Researcher: The target is a Mut7-C RNase domain-containing protein from Methanopyri: MLEKLCRWLRLLGYPTVSAWDIVDPREHEGDEDEVLLELAAEGHLLITRDGVLADRAGRGAIRVESGDVAGQLAEVLTFLGDEPVMNPDESRCPDCNAMVVRVEEGNPGPFEVTWMCPECRKRYWVGGHWREMEAFLDRVRRLMDGAPASSR

The starting design is a 69-residue minibinder: QNAVASVISLIPYGGYSEAELDWLERELFASSAEDLRAFRELRASQMRTIDDFREFRRLRRRAYRRRRQ

Predicted structure:
């Protein structure tokens, strides 16, 4: 559900993970909410659709109400006071959460510049797929501009 | 709903490695004494709050705008 949101936040430059990548739910059966609340107390900002968890975490969580990723991202960026603008020099790898590194030499094909994840070595560049992502972020901006001023 | 995918976390504090912070200092902020000083103050504070993270994001964006122009 929130995996797409996580990947988009990484692309926008936020260090972002699934909470369950940090916490093994098998080791905490029956007290998962308490472990998540401890992450919030340690300075994590939890993003969840679970209203009870969000109520318990208070300022340590954002409750997202939308069922689709564009609405979810609009809600998060509104809370953060940030804009849905992608800059590859700021981006993090959507798979690894590592900061991507600009590569100006030795690039394949016609590209003068690419970006590479130093962990998985996946390469990124500005092309047709990038333009589709920019169109998606334009939609997110329109949702943010038209959204009511409610961040419950 | 899948319980596994129901919670994500932004990691403002500790979400950047020392290597990433060294890279930012050297490659992005070092070209402006003002930006470098501001970044070093944020780095020393360890970006403990979401407000520190917002300031870091604002600083990065300012530095990237200058670099691209």
């Amino acid at each position: 559900m929130l995996e797409k949101l996580c990947r988009w936040l990484r692309l926008l430059g936020y260090p972002t993970v699934s909470a369950w990548d940090i916490v093994d739910p098998r080791e905490h059966e029956g007290d998962e909410d308490e472990v998540l609340l401890e992450l919030a107390a340690e300075g994590h900002l939890l993003i969840t659709r679970d209203g009870v968890l969000a109520d318990r975490a208070g300022r340590g969580a954002i409750r997202v109400e939308s069922g689709d990723v564009a609405g979810q991202l609009a809600e998060v960026l509104t809370f953060l006071g940030d804009e849905p603008v992608m800059n590859p020099d700021e981006s993090r790898c959507p798979d690894c959460n590592a900061m991507v590194v600009r590569v100006e030499e030795g690039n394949p094909g016609p590209f003068e510049v690419t970006w590479m994840c130093p962990e998985c070595r996946k390469r990124y560049w500005v092309g047709g797929h990038w333009r589709e992502m920019e169109a998606f972020l334009d939609r997110v901006r329109r949702l943010m501009d038209g959204a009511p001023a409610s961040s419950r | 709903q899948n319980a596994v995918a129901s919670v994500i976390s932004l990691i403002p504090y500790g979400g950047y490695s020392e290597a990433e912070l060294d890279w930012l200092e050297r490659e992005l902020f070092a070209s402006s004494a003002e930006d470098l000083r501001a970044f070093r103050e944020l780095r020393a504070s360890q970006m403990r709050t979401i407000d520190d993270f917002r300031e870091f994001r604002r600083l990065r964006r300012r530095a990237y705008r200058r670099r691209r122009q």

Where do they meet?

Modeller: A binder strand pairs with target V17, L45 and I47. The binder's first helix meets target R92 and M99, while arginines on its third helix face target D82, D89 and E90. All structures and outcomes here are computed predictions, untested by experiment. Each step is compared with the parent, the best design so far.

Researcher: What about I11V with E20N?

Modeller: Binder I11, in the strand, touches target P15 and H44; binder E20, in the first helix, contacts target M99 and salt-bridges R92. The pair is expected to hurt badly. No reliable pose emerges. Losing the salt bridge may matter, but neither mutation is isolated.

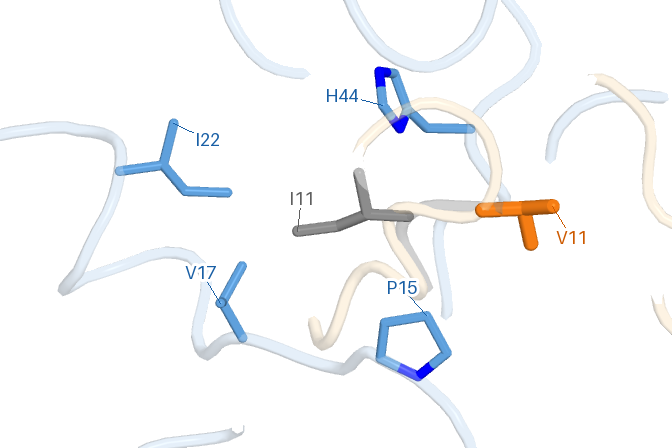
I11V, with the old side chain gray, the new one orange, and target P15, V17, I22 and H44 blue. Each close-up shows one of several predicted models, with close polar atoms joined by dashes; the text follows the consensus of the predictions, so the two can differ.

Researcher: And P12S, in the strand?

Modeller: The proline only grazes target G43. Serine is expected to help greatly, and this becomes the parent. The pose shifts: binder S12 hydrogen-bonds to target H44 and pairs backbones with P15, while binder S6 gains bonds to target T48 and R49. Serine has the backbone NH that proline lacks, which probably eases strand pairing.

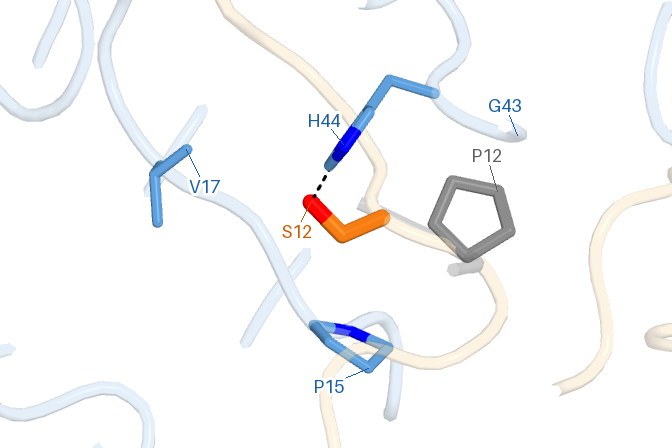
P12S near target P15, G43 and H44, with the old binder laid onto the new pose.

Researcher: What do I8V and Y64I do?

Modeller: Binder I8 touches target L5 and R49 and pairs with I47; binder Y64, on the third helix, bonds to target D89's backbone. Together they are expected to help, and both are kept. Valine retains the pairing and nestles against target L2, L5 and I47, perhaps fitting that hydrophobic patch better. Isoleucine touches target D89 without the bond. Either could carry the gain.

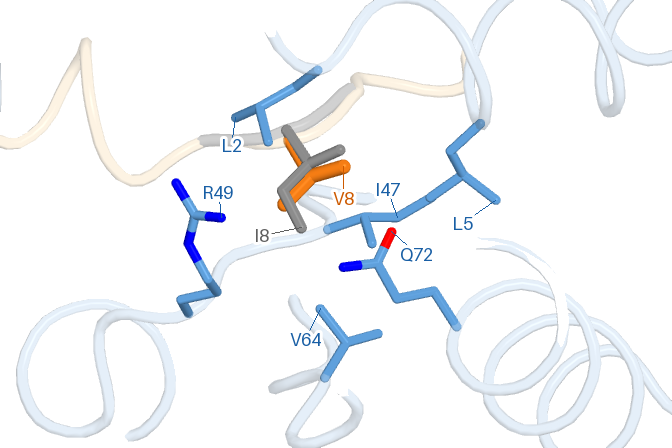
I8V among target L2, L5, I47 and R49.

Researcher: How about S9A with L10M?

Modeller: In this parent, binder S9 pairs with target I47, and binder L10 pairs with target V17 while touching L39, H44 and L46. This step is expected to help, so both carry forward. The pairings persist, alanine meets target C6, and methionine adds packing against target V17 and I22. Binder R48 also bonds to target G43. Fuller nonpolar packing may explain the joint benefit.

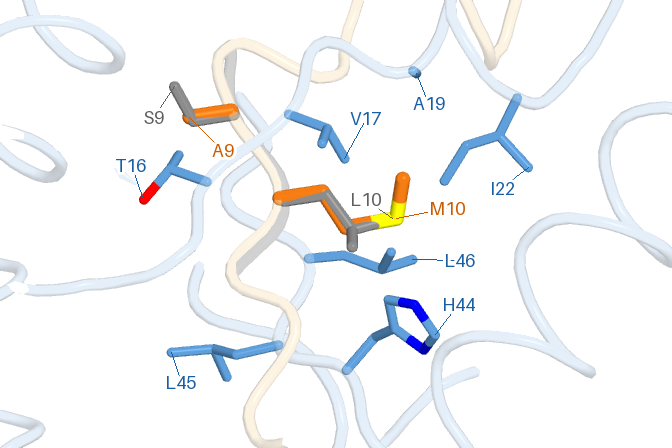
L10M and S9A near target V17, I22, H44 and L46.

Researcher: And I11E with S12D?

Modeller: Binder I11 now sits among target L9, Y14, L45 and I47, and binder S12 pairs with target P15. These mutations are expected to hurt severely. The binder cannot be placed with confidence, plausibly because burying charge in a hydrophobic patch is costly.

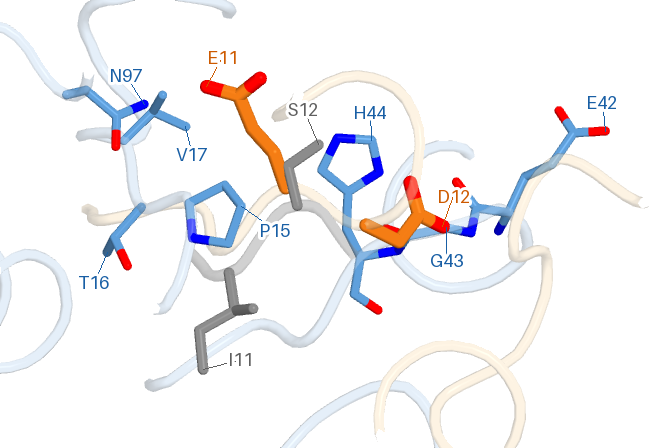
I11E and S12D laid onto the earlier design's pose, near target P15, V17, E42 and H44.

Researcher: What does R54E do, on the third helix?

Modeller: The arginine bonds to the backbones of target F79 and L80. Reversing its charge is expected to hurt greatly. Binder E54 and D51 instead salt-bridge target R59, and binder I50 leaves target L80. Glutamate cannot donate hydrogen bonds to backbone carbonyls, so the helix probably loses an anchor.

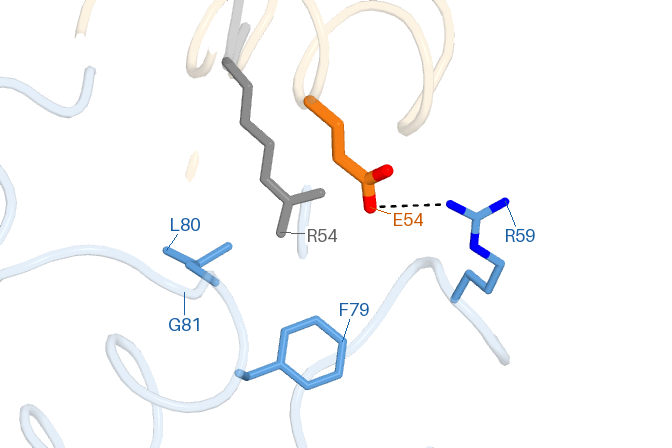
R54E with target R59, F79, L80 and G81.

Researcher: And I64Q?

Modeller: The isoleucine rests against target D89. The swap is expected to hurt. Glutamine only brushes target N87, D89 and E90, suggesting that a flexible polar side chain gives up packing without earning a steady hydrogen bond.

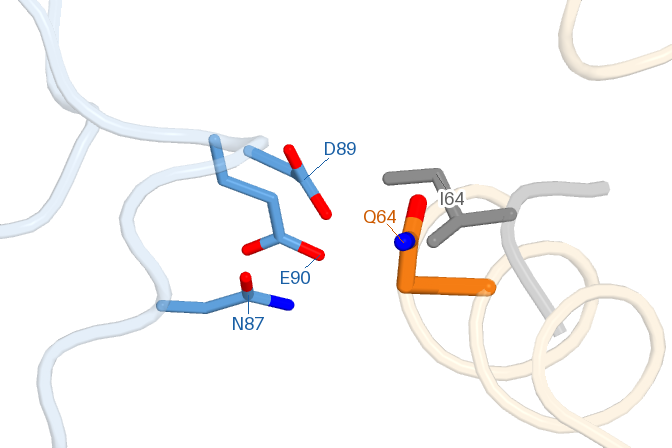
I64Q beside target N87, D89 and E90.

Researcher: What about V4R with E20V?

Modeller: Binder V4, in the opening loop, touches target A19, W20, V23 and E32; binder E20 still holds target R92 and M99. The combination is expected to hurt badly, leaving no dependable pose. Charge on a mostly nonpolar patch, the lost salt bridge, or both could be responsible.

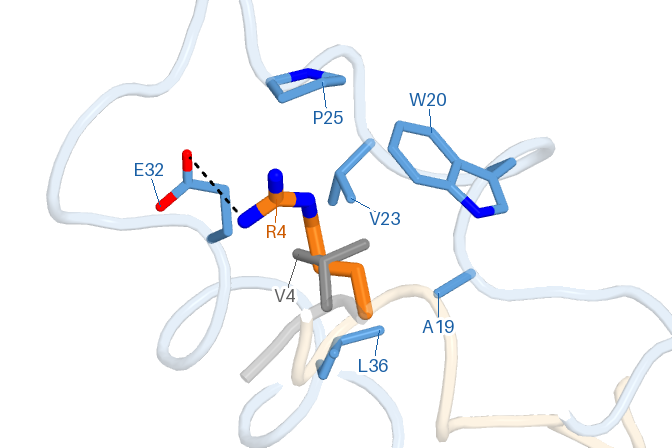
V4R near target A19, W20, V23 and E32.

Researcher: How do I11R and Y13M fare?

Modeller: Binder I11 fills its hydrophobic patch and pairs with target L45. Binder Y13, just past the strand, pairs with target G43 and lies against H44 and L45. This step is expected to hurt heavily. In a shifted pose, arginine bonds to target G43 and H44, and methionine finds no lasting contact. The patch probably cannot accommodate a charge, though losing tyrosine may contribute.

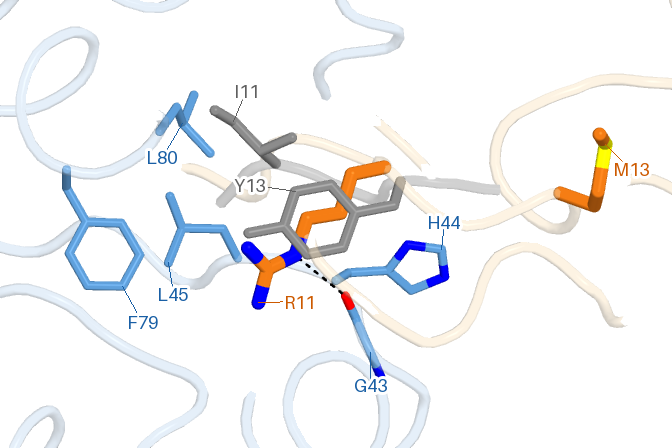
I11R and Y13M near target G43, H44 and L45, with the old binder laid onto the new pose.

Researcher: And V4L?

Modeller: Valine touches target A19, W20, V23 and E32. Leucine is expected to make little difference, so the parent stays. It keeps those contacts and adds target P25, which may be too peripheral to matter.

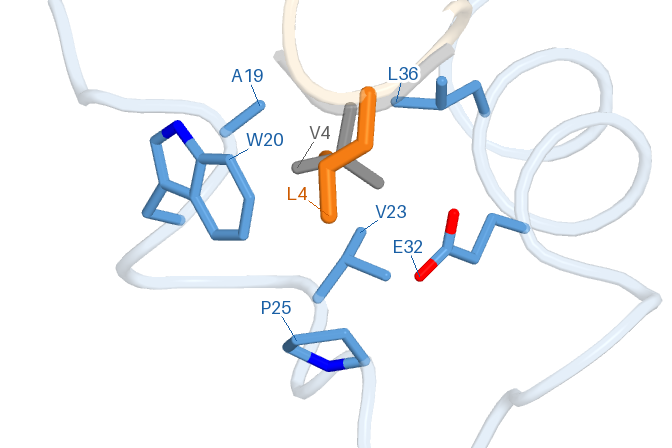
V4L with target A19, W20, V23 and P25.

Researcher: What about V4M?

Modeller: Starting from the same valine contacts, this is expected neither to help nor to hurt, and valine remains. Methionine also reaches target L36, perhaps with a cost in flexibility that offsets the extra packing.

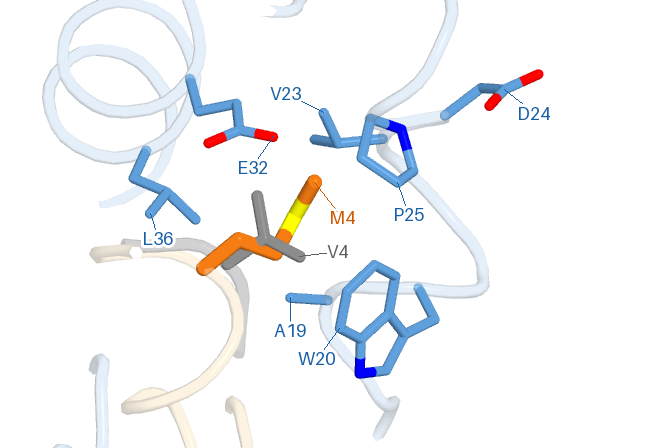
V4M with target W20, V23, E32 and L36.

Researcher: And A9L with Y13L?

Modeller: Binder A9 touches target C6 and pairs with I47; binder Y13 lies along target G43 to L45. The pair is expected to hurt greatly. Binder L9 adds target L2, L5 and T16, but binder L13 has no stable partner, and binder S6 loses its bonds to target T48 and R49. Crowding at the strand or loss of the aromatic ring may outweigh the added contacts.

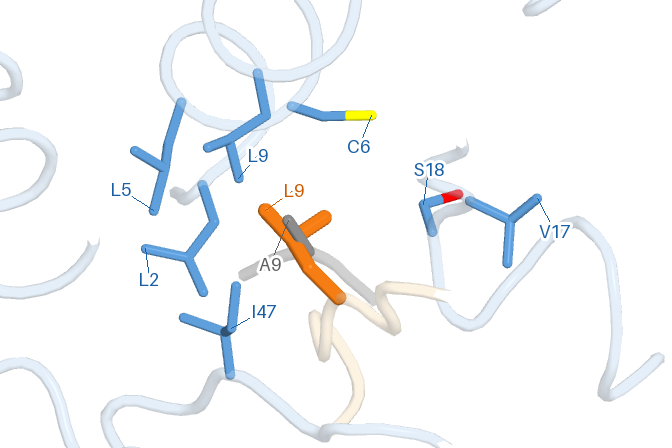
A9L among target L2, L5, C6 and I47.

Researcher: What does S12L do?

Modeller: Serine pairs with the backbone of target P15. Replacing it is expected to hurt. Leucine loses that pairing and merely skims target G43 and H44, while the opening loop's contacts rearrange. It too has a backbone NH, so serine's small size or polarity probably matters as well.

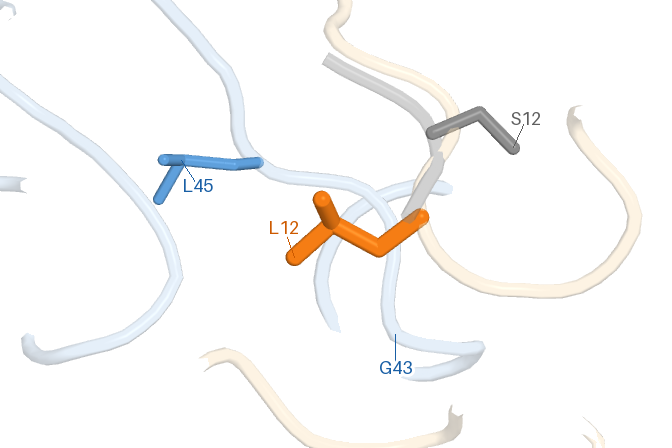
S12L near target G43 and L45, with the old binder laid onto the new pose.

Researcher: How about A9K with E20V?

Modeller: The alanine sits against target C6, and the glutamate bridges to target R92. Changing both is expected to hurt severely. No trustworthy pose results. Lysine may be too long and charged for that space, and valine cannot form the bridge, but their effects are not separable.

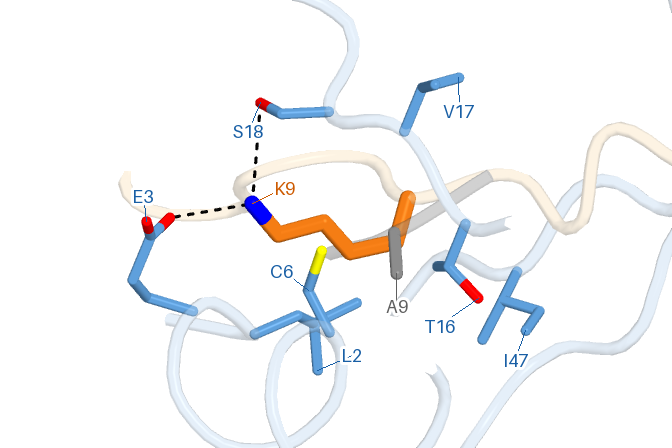
A9K near target L2, E3, C6 and I47.

Researcher: And V4F?

Modeller: Valine occupies the patch around target A19 and W20. The expected effect is neutral, leaving the parent in place. Phenylalanine gives up target A19 but reaches P25, H28, V35 and L36, suggesting that more contact here buys little.

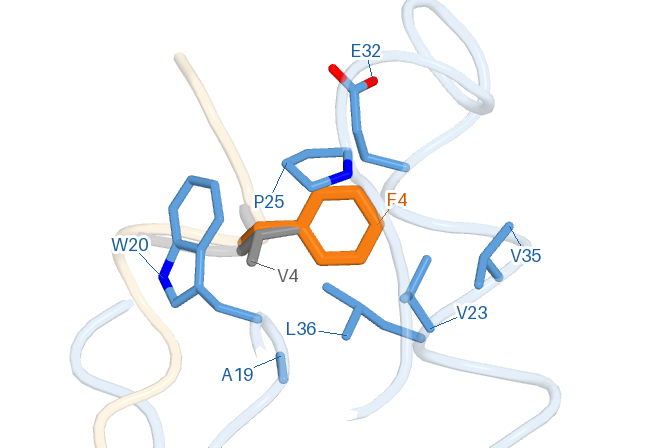
V4F with target W20, P25, V35 and L36.

Researcher: What about Y16R with I64T?

Modeller: Binder Y16, in the loop after the strand, rests on target P15 and M99; binder I64 touches target D89. This step is expected to hurt badly. The pose is uncertain, so contacts cannot explain it, though lost packing or repulsion from target R92 is plausible.

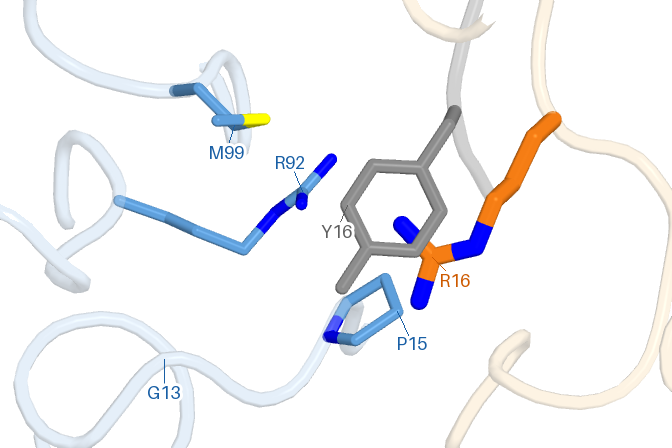
Y16R near target G13, P15, R92 and M99.

Researcher: Which design is best overall?

Modeller: The one carrying I8V, S9A, L10M, P12S and Y64I, predicted to be far better than the start, with a confidently modelled interface: QNAVASVVAMISYGGYSEAELDWLERELFASSAEDLRAFRELRASQMRTIDDFREFRRLRRRAIRRRRQ

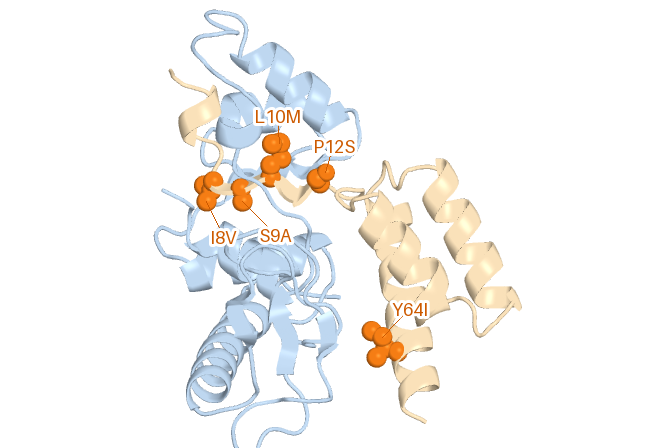
The final complex, with the target pale blue, the binder pale orange, and side chains that differ from the start as orange spheres.

Researcher: What does this target want from a binder?

Modeller: The predictions favor a strand at binder positions 8 to 12 that pairs with target P15, V17, L45 and I47. It carries compact nonpolar residues at 8 and 9, larger hydrophobic ones at 10 and 11, and serine at 12, the clearest single gain. Around it, they favor keeping binder Y13 and Y16 for packing, binder E20 against target R92, binder R54 at the backbone of target F79 and L80, and binder I64 against target D89. Binder R57, R61 and R68 meet the target's acidic patch, though no step varies them. Binder position 4 tolerates several hydrophobic sizes.

The predictions argue against proline or leucine at binder position 12, glutamate at 54 and glutamine at 64. Charges within the strand, bulk at 9, and replacing binder Y13, Y16 or E20 also look unfavorable, although that evidence comes only from paired mutations.